# A nanobody against a bacterial DUF6883 domain-containing protein

Target, a DUF6883 domain-containing protein from bacteria: MILPRSAEAVIDLTKLCDYCLNSEHPRGKHKARVFESSIGMTADHAEELSALILDGIRLGECYAGVEDMYGIRYFVDFTLHFREAAAEIRTAWIVRKSEGFPRLTTCYLK

Starting nanobody: QVQLQESGGGLVQAGGSLRLSCAASGRISSIYSMGWFRQAPGKEREFVATVRLFGDPPVYADFVKGRFTLSRDNAKNMVYLQMNSLKPEDTAVYYCGASREAAIRITVEVVDYWGQGTQVTVSS

Modelled complex:
């Protein structure tokens, strides 16, 4: 399936630069280190990563996750191309009941 | 805080052109998307054209049909809307909107900062 309202998906850049790509984050550092070791991507590339994610989810395979009191969660996986490298990325999303559009919760290389 | 100031509105005959400008000032390093919205009397504010400030190209509402072009000057923190082939139906207050979220298309509910609006009136 395709992520519902994928064209209206939003990314808070601080989620990328302060968590997903932050090699000093207490819980996110291992994910961040895989981005750097696998494709050379660091926190300085948060804007580029956001653009690649927003473009990639338009065609990426979407999996429905868990519905709870906050909304419906989804995963979208796709091949992320950065410079001369490529890797499979998982992106996690929530469609909150109060909002109706996808909001990025996390991402990591598989 | 970010401040947005629109200019370039006015009265024009059908088929005419206008160029809207939006200047952003303040804590602009936190803005990742900007665009244009419009609100006709008695109607809800609607998306016209938006762009990621670090990604191209702009996206447009279906009613634009190639008549409007969004452009930007990141060095001056400006976005523009070139409006050609204007119709009476385009009459509205046009608002500049900016968001701290990165998105291909920003919706009204995602906009964090609004300008005061500029009136565009298209006479038949």
């Amino acid at each position: 399936m395709i992520l519902p309202r994928s064209a209206e998906a939003v990314i808070d850049l601080t989620k990328l630069c302060d968590y997903c790509l932050n090699s000093e984050h207490p819980r996110g550092k291992h994910k961040a280190r895989v981005f750097e070791s696998s494709i050379g991507m660091t926190a300085d590339h948060a804007e580029e990563l956001s653009a690649l994610i927003l473009d990639g989810i338009r065609l990426g395979e979407c999996y429905a996750g868990v519905e709870d009191m906050y909304g419906i969660r989804y995963f979208v996986d796709f091949t992320l191309h950065f410079r001369e490298a490529a890797a499979e990325i998982r992106t996690a999303w929530i469609v909150r009941k109060s909002e109706g559009f996808p909001r990025l919760t996390t991402c990591y290389l598989k | 805080q970010v401040q947005l100031q629109e200019s370039g509105g006015g009265l024009v005959q059908a088929g005419g052109s206008l160029r809207l400008s939006c200047a952003a000032s303040g804590r602009i390093s936190s803005i990742y998307s900007m665009g244009w919205f419009r609100q006709a009397p008695g109607k809800e504010r609607e998306f016209v054209a938006t762009v990621r400030l670090f990604g191209d190209p702009p996206v447009y509402a279906d009613f634009v049909k190639g008549r409007f072009t969004l452009s930007r000057d990141n060095a001056k923190n400006m976005v523009y809307l070139q409006m050609n082939s204007l119709k009476p139906e385009d009459t509205a207050v046009y608002y500049c909107g900016a968001s701290r979220e990165a998105a291909i298309r920003i919706t009204v509910e995602v906009v964090d900062y609004w300008g005061q609006g500029t009136q565009v009136t298209v006479s038949s």

The site has two main parts. One is a stretch of the target from Arg5 to Leu13, mostly loop, with Phe101 and Arg103 nearby. The other is a helical face from Glu47 to Arg58, mixing charged and nonpolar side chains. Numbering is sequential along each chain and follows no antibody scheme.

All structures and binding effects here are computed predictions, not measurements. Each mutant is made from the running best and compared with it, beginning with the starting nanobody, which cannot be placed on the target with confidence.

## The CDR loops across the site

With arginine in place of Asp56 in CDR2, predicted binding is greatly improved. The nanobody now has a defined position, with Arg56 lying against the target's Ala51 and forming a salt bridge with its Asp55. Aspartate probably suits this acidic helix poorly, whereas arginine offers both the opposite charge and an aliphatic stem to cover the alanine. This mutant becomes the running best.

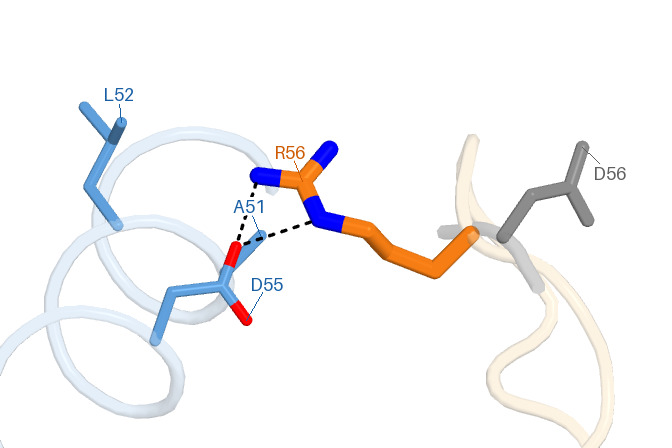
Arginine (orange) in place of Asp56 (gray), with the target's Ala51, Leu52 and Asp55 in blue. Here and below, any dashes link polar atoms that lie close in one sampled model; the text goes by what most predictions agree on, which may be fewer bonds.

Asparagine in place of Arg100, in CDR3, scores below the running best. The arginine only grazes the target's Ile11, and asparagine makes no lasting contact. Further along the loop, however, Glu101 loses its packing and backbone hydrogen bond with the target's Asp12, and Ala103 leaves the target's Val10. Arg100 may therefore help hold CDR3 in shape.

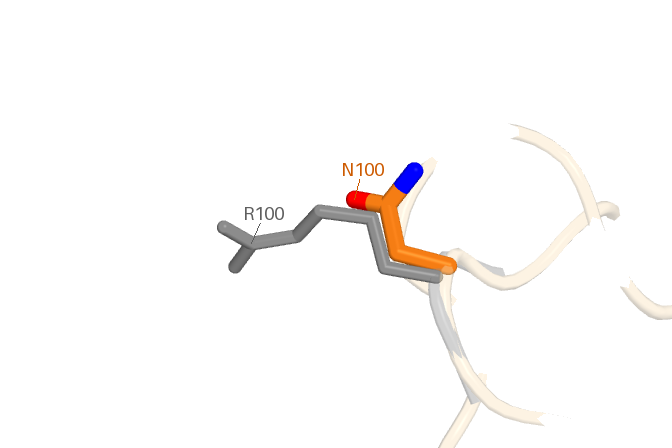
Asparagine in place of Arg100, with no target residue near enough to be drawn.

Threonine in place of Tyr32, in CDR1, gives lower predicted affinity. Both side chains touch the target's Leu13, but CDR3 shifts: Ala102 settles against the target's Ile11 and Leu13, while Glu101 comes close to the like charge of its Asp12. Removing the ring may let the neighboring loop slip into a less favorable position.

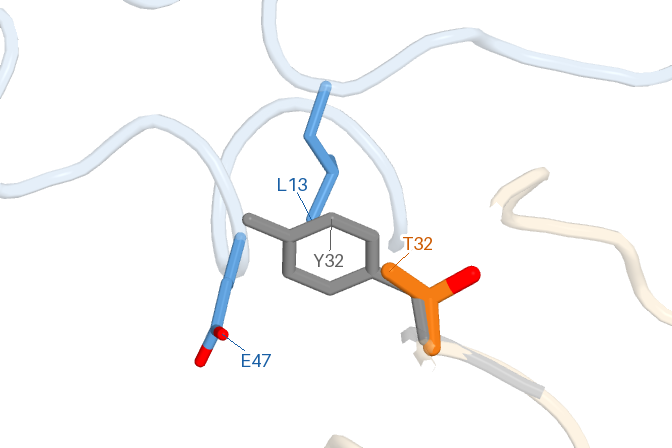
Threonine in place of Tyr32, beside the target's Leu13 and Glu47.

With isoleucine in place of Phe54, in CDR2, predicted binding is essentially unchanged. The phenyl ring rests on the target's Glu47, which isoleucine hardly reaches, and the binder's Ala103 loses the target's Val10. Neither contact seems decisive here, and Phe54 stays.

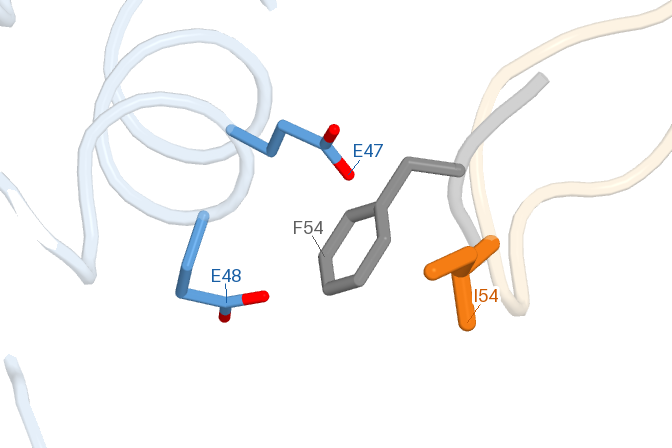
Isoleucine in place of Phe54, near the target's Glu47 and Glu48.

Phenylalanine in place of Ala102, in CDR3, scores far below the running best. The main-chain hydrogen bond to the target's Ile11 survives, and the ring adds contacts with the target's Leu13, Glu47 and Ser50, while the binder's Ala103 loses the target's Val10. More contact need not mean a better fit: the ring is probably wedged into too small a space between the loop and the helix.

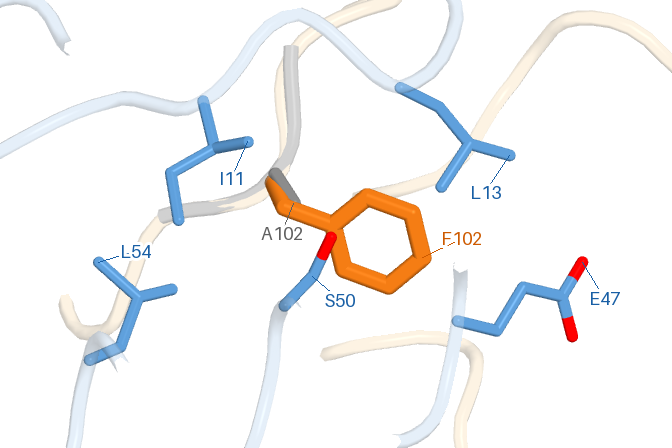
Phenylalanine in place of Ala102, among the target's Ile11, Leu13, Glu47, Ser50 and Leu54.

Lysine in place of the binder's Arg56 scores about level with the running best. It keeps the salt bridge to the target's Asp55 but gives up the contact with Ala51. In this background a positive charge appears sufficient, and arginine is retained.

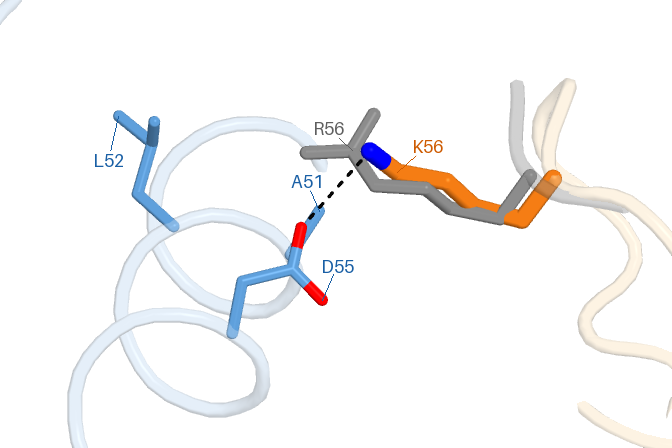
Lysine in place of Arg56, by the target's Ala51, Leu52 and Asp55.

## Around the target's Val10 and Leu13

For valine in place of Glu101, in CDR3, predicted affinity is higher. The glutamate touches the target's Val10 and Asp12, hydrogen-bonds to the Asp12 backbone and forms a salt bridge with the target's Arg103. Valine gives up those polar interactions and nestles against Val10 and Ile11. Elsewhere, the binder's Ile104 gains the target's Ala7 and its Val110 leaves Val10. A nonpolar fit, with no acid beside Asp12, seems worth more than the salt bridge. The substitution joins Arg56 in the running best.

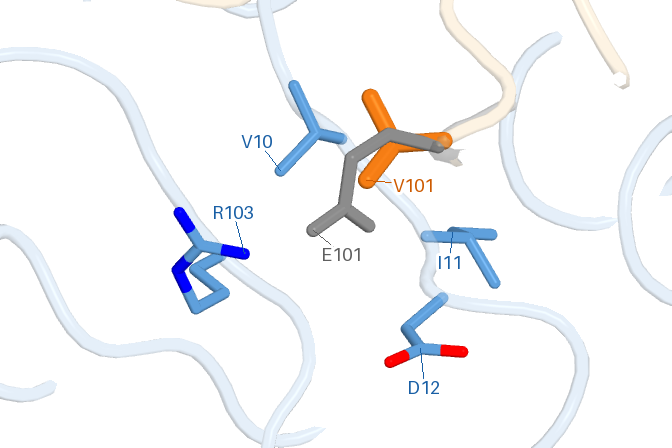
Valine in place of Glu101, with the target's Val10, Ile11, Asp12 and Arg103.

With tryptophan in place of the binder's Tyr32, predicted binding is greatly reduced. Like the tyrosine in this background, it touches the target's Leu13 and Glu47, but Ile104 and Arg105 in CDR3 lose their packing against the target's Ala7. The larger ring may be nudging CDR3 out of its seat.

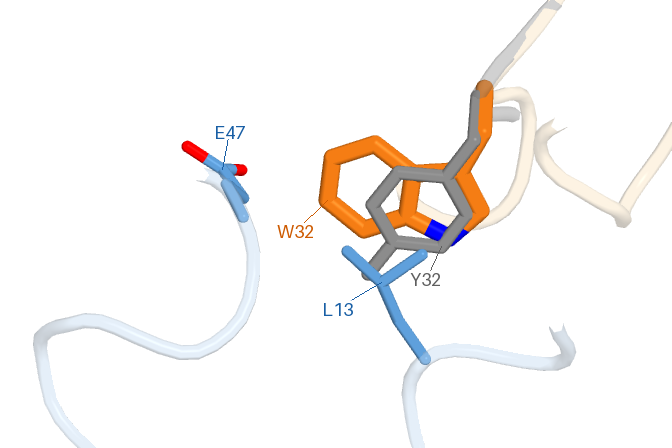
Tryptophan in place of Tyr32, next to the target's Leu13 and Glu47.

Alanine in place of Val110, in CDR3, leaves predicted affinity about the same. Even a methyl group reaches the target's Phe101. The binder's Arg52 loses its salt bridge to the target's Asp55, and Ile104 its contact with the target's Ala7, at no evident cost. Valine stays.

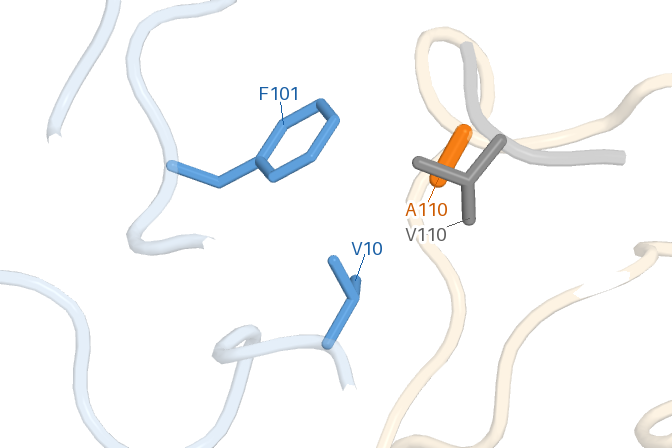
Alanine in place of Val110, near the target's Val10 and Phe101.

Isoleucine in place of Phe54, now in the Val101 background, scores on a par with the running best. Either side chain lies along the target's Glu47 and Glu48, so an aromatic ring seems unnecessary for covering them. The substitution is not carried forward.

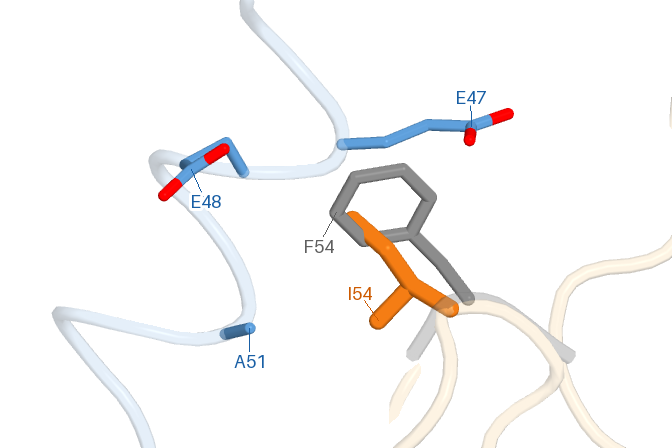
Isoleucine in place of Phe54, alongside the target's Glu47, Glu48 and Ala51.

Threonine in place of Tyr32, in this same background, gives much lower predicted affinity. It reaches the target's Leu13 but no longer Glu47. The binder also loses the Arg52 salt bridge to the target's Asp55, along with the Ile104 packing and the Arg105 main-chain hydrogen bond at the target's Ala7. With both smaller and larger replacements faring worse, tyrosine looks well sized to support the surrounding loops.

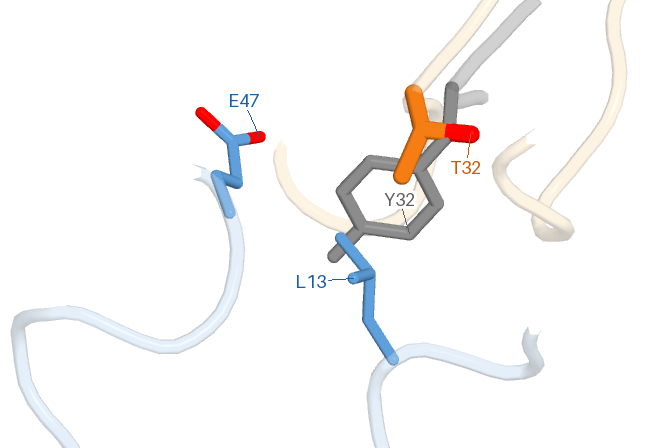
Threonine in place of Tyr32, shown with the target's Leu13 and Glu47.

With threonine in place of the binder's Val101, the mutant scores far below the running best. It touches the same target residues, Val10 and Ile11, though Arg56 slips off the target's Ala51. Threonine has nearly the shape of valine, so the likely cost is a hydroxyl pressed against a nonpolar surface.

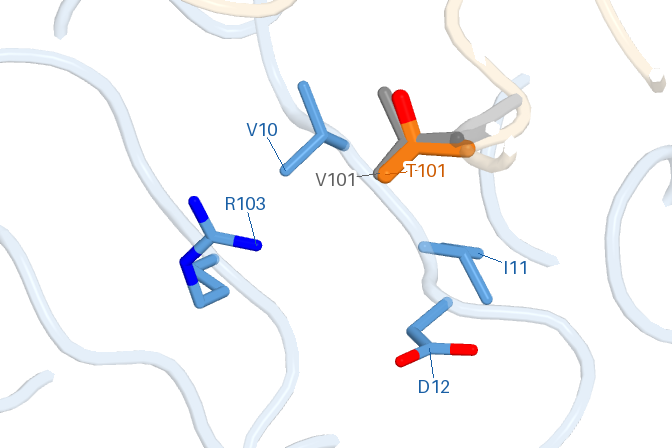
Threonine in place of Val101, facing the target's Val10, Ile11, Asp12 and Arg103.

## CDR3 between the target's loop and helix

Tyrosine in place of Ile104, in CDR3, gives much higher predicted affinity. Isoleucine touches the target's Ala7, Leu54 and Arg58. Tyrosine lets go of Leu54, keeps the other two and adds a hydrogen bond to Arg58. A flat ring with a polar tip plausibly suits a spot bordered by a methyl group and an arginine.

The rest of the interface adjusts too. The binder's Leu53 takes over from Phe54 at the target's Glu47, while its Ala103 and Arg105 lose packing against the target's Val10 and Glu8, respectively. Tyr104 is carried into the running best.

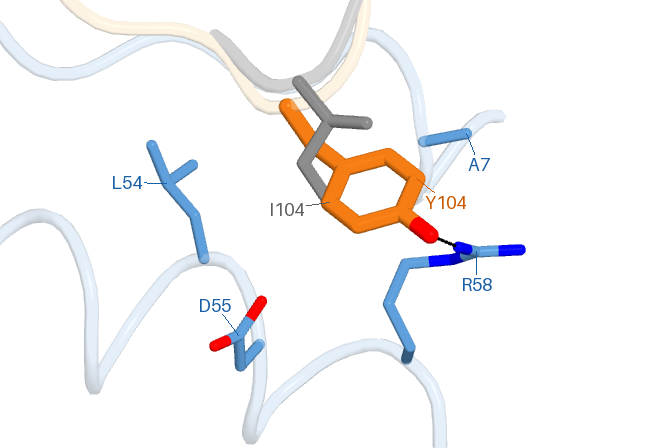
Tyrosine in place of Ile104, among the target's Ala7, Leu54, Asp55 and Arg58.

With lysine in place of the binder's Ala102, predicted binding is sharply reduced, and the complex can no longer be modelled with confidence. Alanine makes a main-chain hydrogen bond to the target's Ile11, but there are no reliable lysine contacts to compare. Together with the phenylalanine result, this suggests little room for a large side chain.

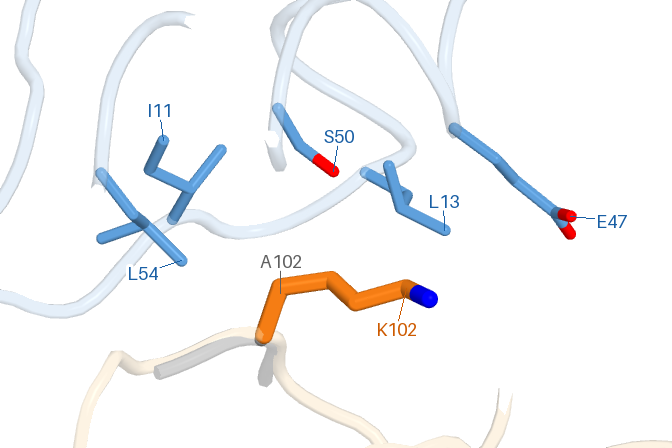
Lysine in place of Ala102, with the target's Ile11, Leu13, Glu47, Ser50 and Leu54.

Methionine in place of the binder's Val101 leaves predicted binding about unchanged. It covers the target's Val10 and Ile11 and extends to Asp12, while Tyr104 loses its hydrogen bond to the target's Arg58. Set beside glutamate and threonine, this suggests that nonpolar character matters more here than exact shape. Valine is kept.

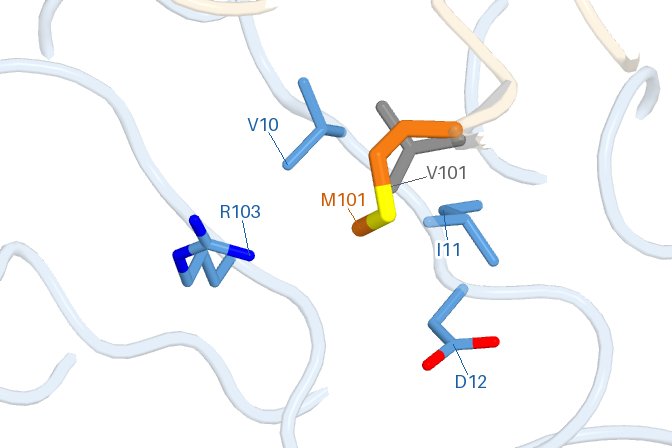
Methionine in place of Val101, by the target's Val10, Ile11, Asp12 and Arg103.

## CDR2 along the helix

Isoleucine in place of Phe54, with Tyr104 now present, scores below the running best. The contact moves from the target's Glu48 to Glu47, which the binder's Leu53 loses and its Tyr32 gains. Ala103 in CDR3 regains the target's Val10, and the Tyr104 hydrogen bond to the target's Arg58 disappears. A substitution tolerated earlier may now disturb the way CDR2 sits on the helix.

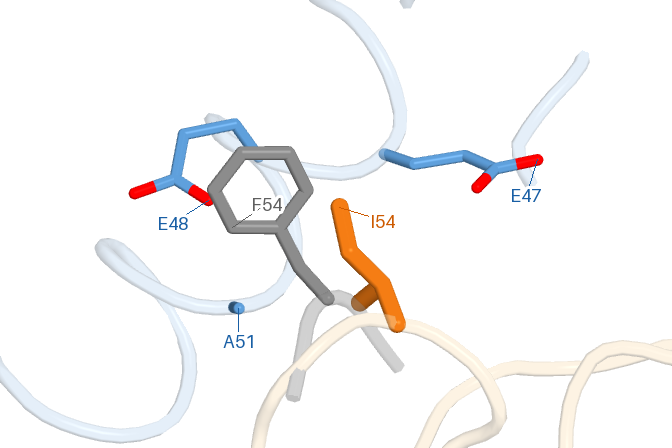
Isoleucine in place of Phe54, against the target's Glu47, Glu48 and Ala51.

For lysine in place of Arg56 in this background, predicted affinity is much lower. Lysine keeps both the contact with the target's Ala51 and the salt bridge to Asp55. The binder's Phe54 replaces Leu53 at the target's Glu47, Ala103 returns to the target's Val10, and Tyr104 loses its hydrogen bond. These shifts do not clearly explain so large a drop, but the earlier tolerance of lysine evidently does not carry over.

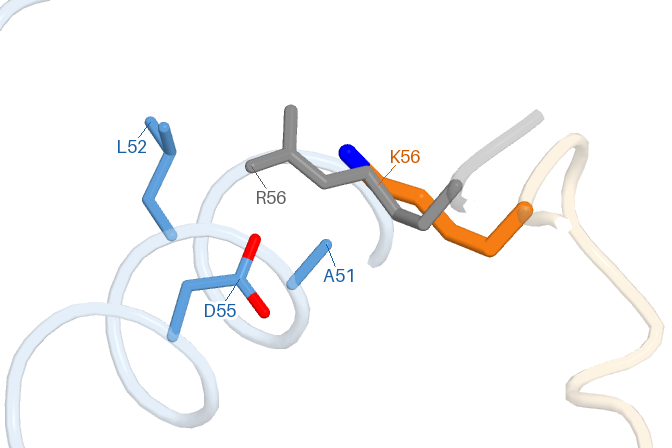
Lysine in place of Arg56, opposite the target's Ala51, Leu52 and Asp55.

Histidine in place of the binder's Phe54 scores about the same as the running best. Its ring stays on the target's Glu48 and adds a hydrogen bond to it, while Tyr104 loses the one to the target's Arg58. A polar ring seems to serve as well as a nonpolar one, and phenylalanine remains.

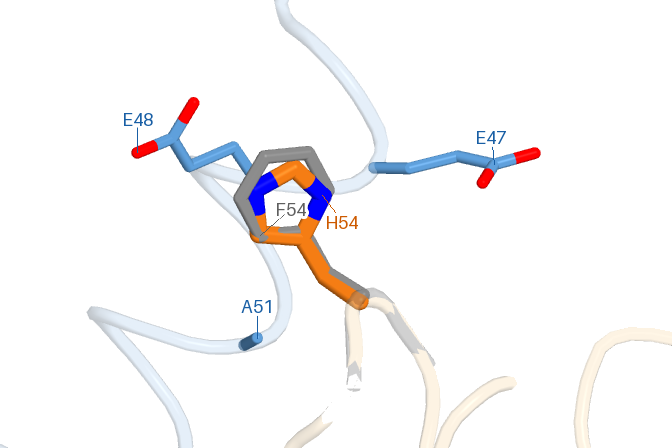
Histidine in place of Phe54, near the target's Glu47, Glu48 and Ala51.

## The interface as a whole

The best design overall carries arginine in place of Asp56, valine in place of Glu101 and tyrosine in place of Ile104. It scores far above the starting nanobody, and its interface is predicted with confidence.

Final nanobody: QVQLQESGGGLVQAGGSLRLSCAASGRISSIYSMGWFRQAPGKEREFVATVRLFGRPPVYADFVKGRFTLSRDNAKNMVYLQMNSLKPEDTAVYYCGASRVAAYRITVEVVDYWGQGTQVTVSS

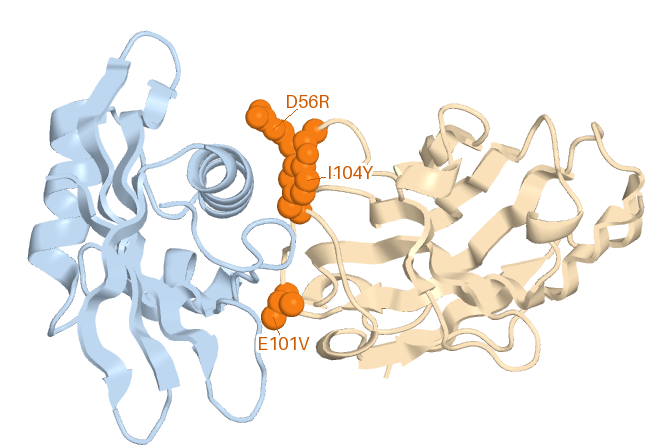
The final complex, with the target in pale blue, the binder in pale orange and the side chains that differ from the start as orange spheres.

## What this target wants

On the helix, the predictions favor a positive charge at binder position 56, with arginine the more dependable choice, joining Arg52 at the target's Asp55. Binder position 104 does better with tyrosine than isoleucine against the target's Ala7 and Arg58. Its hydrogen bond may not be the whole reason, since some mutants lose it at no predicted cost. Binder position 54 accepts either phenylalanine or histidine over the target's Glu48.

Along the target's loop, the predictions favor valine or methionine at binder position 101, covering Val10 and Ile11, and a small alanine at 102, whose main chain bonds to Ile11. The binder's Tyr32, against the target's Leu13, and its Arg100 are both worth keeping. Arg105, Thr107, Glu109 and Val110 in CDR3 complete the modelled interface at the target's Ala7, Glu8, Arg5 and Phe101. Of these, only position 110 is varied, and it tolerates alanine.

The predictions argue against aspartate at binder position 56, polar or acidic side chains at 101, bulk at 102, and shrinking or enlarging Tyr32. They also show that a neutral substitution, such as isoleucine at 54 or lysine at 56, can become costly once another part of the interface changes.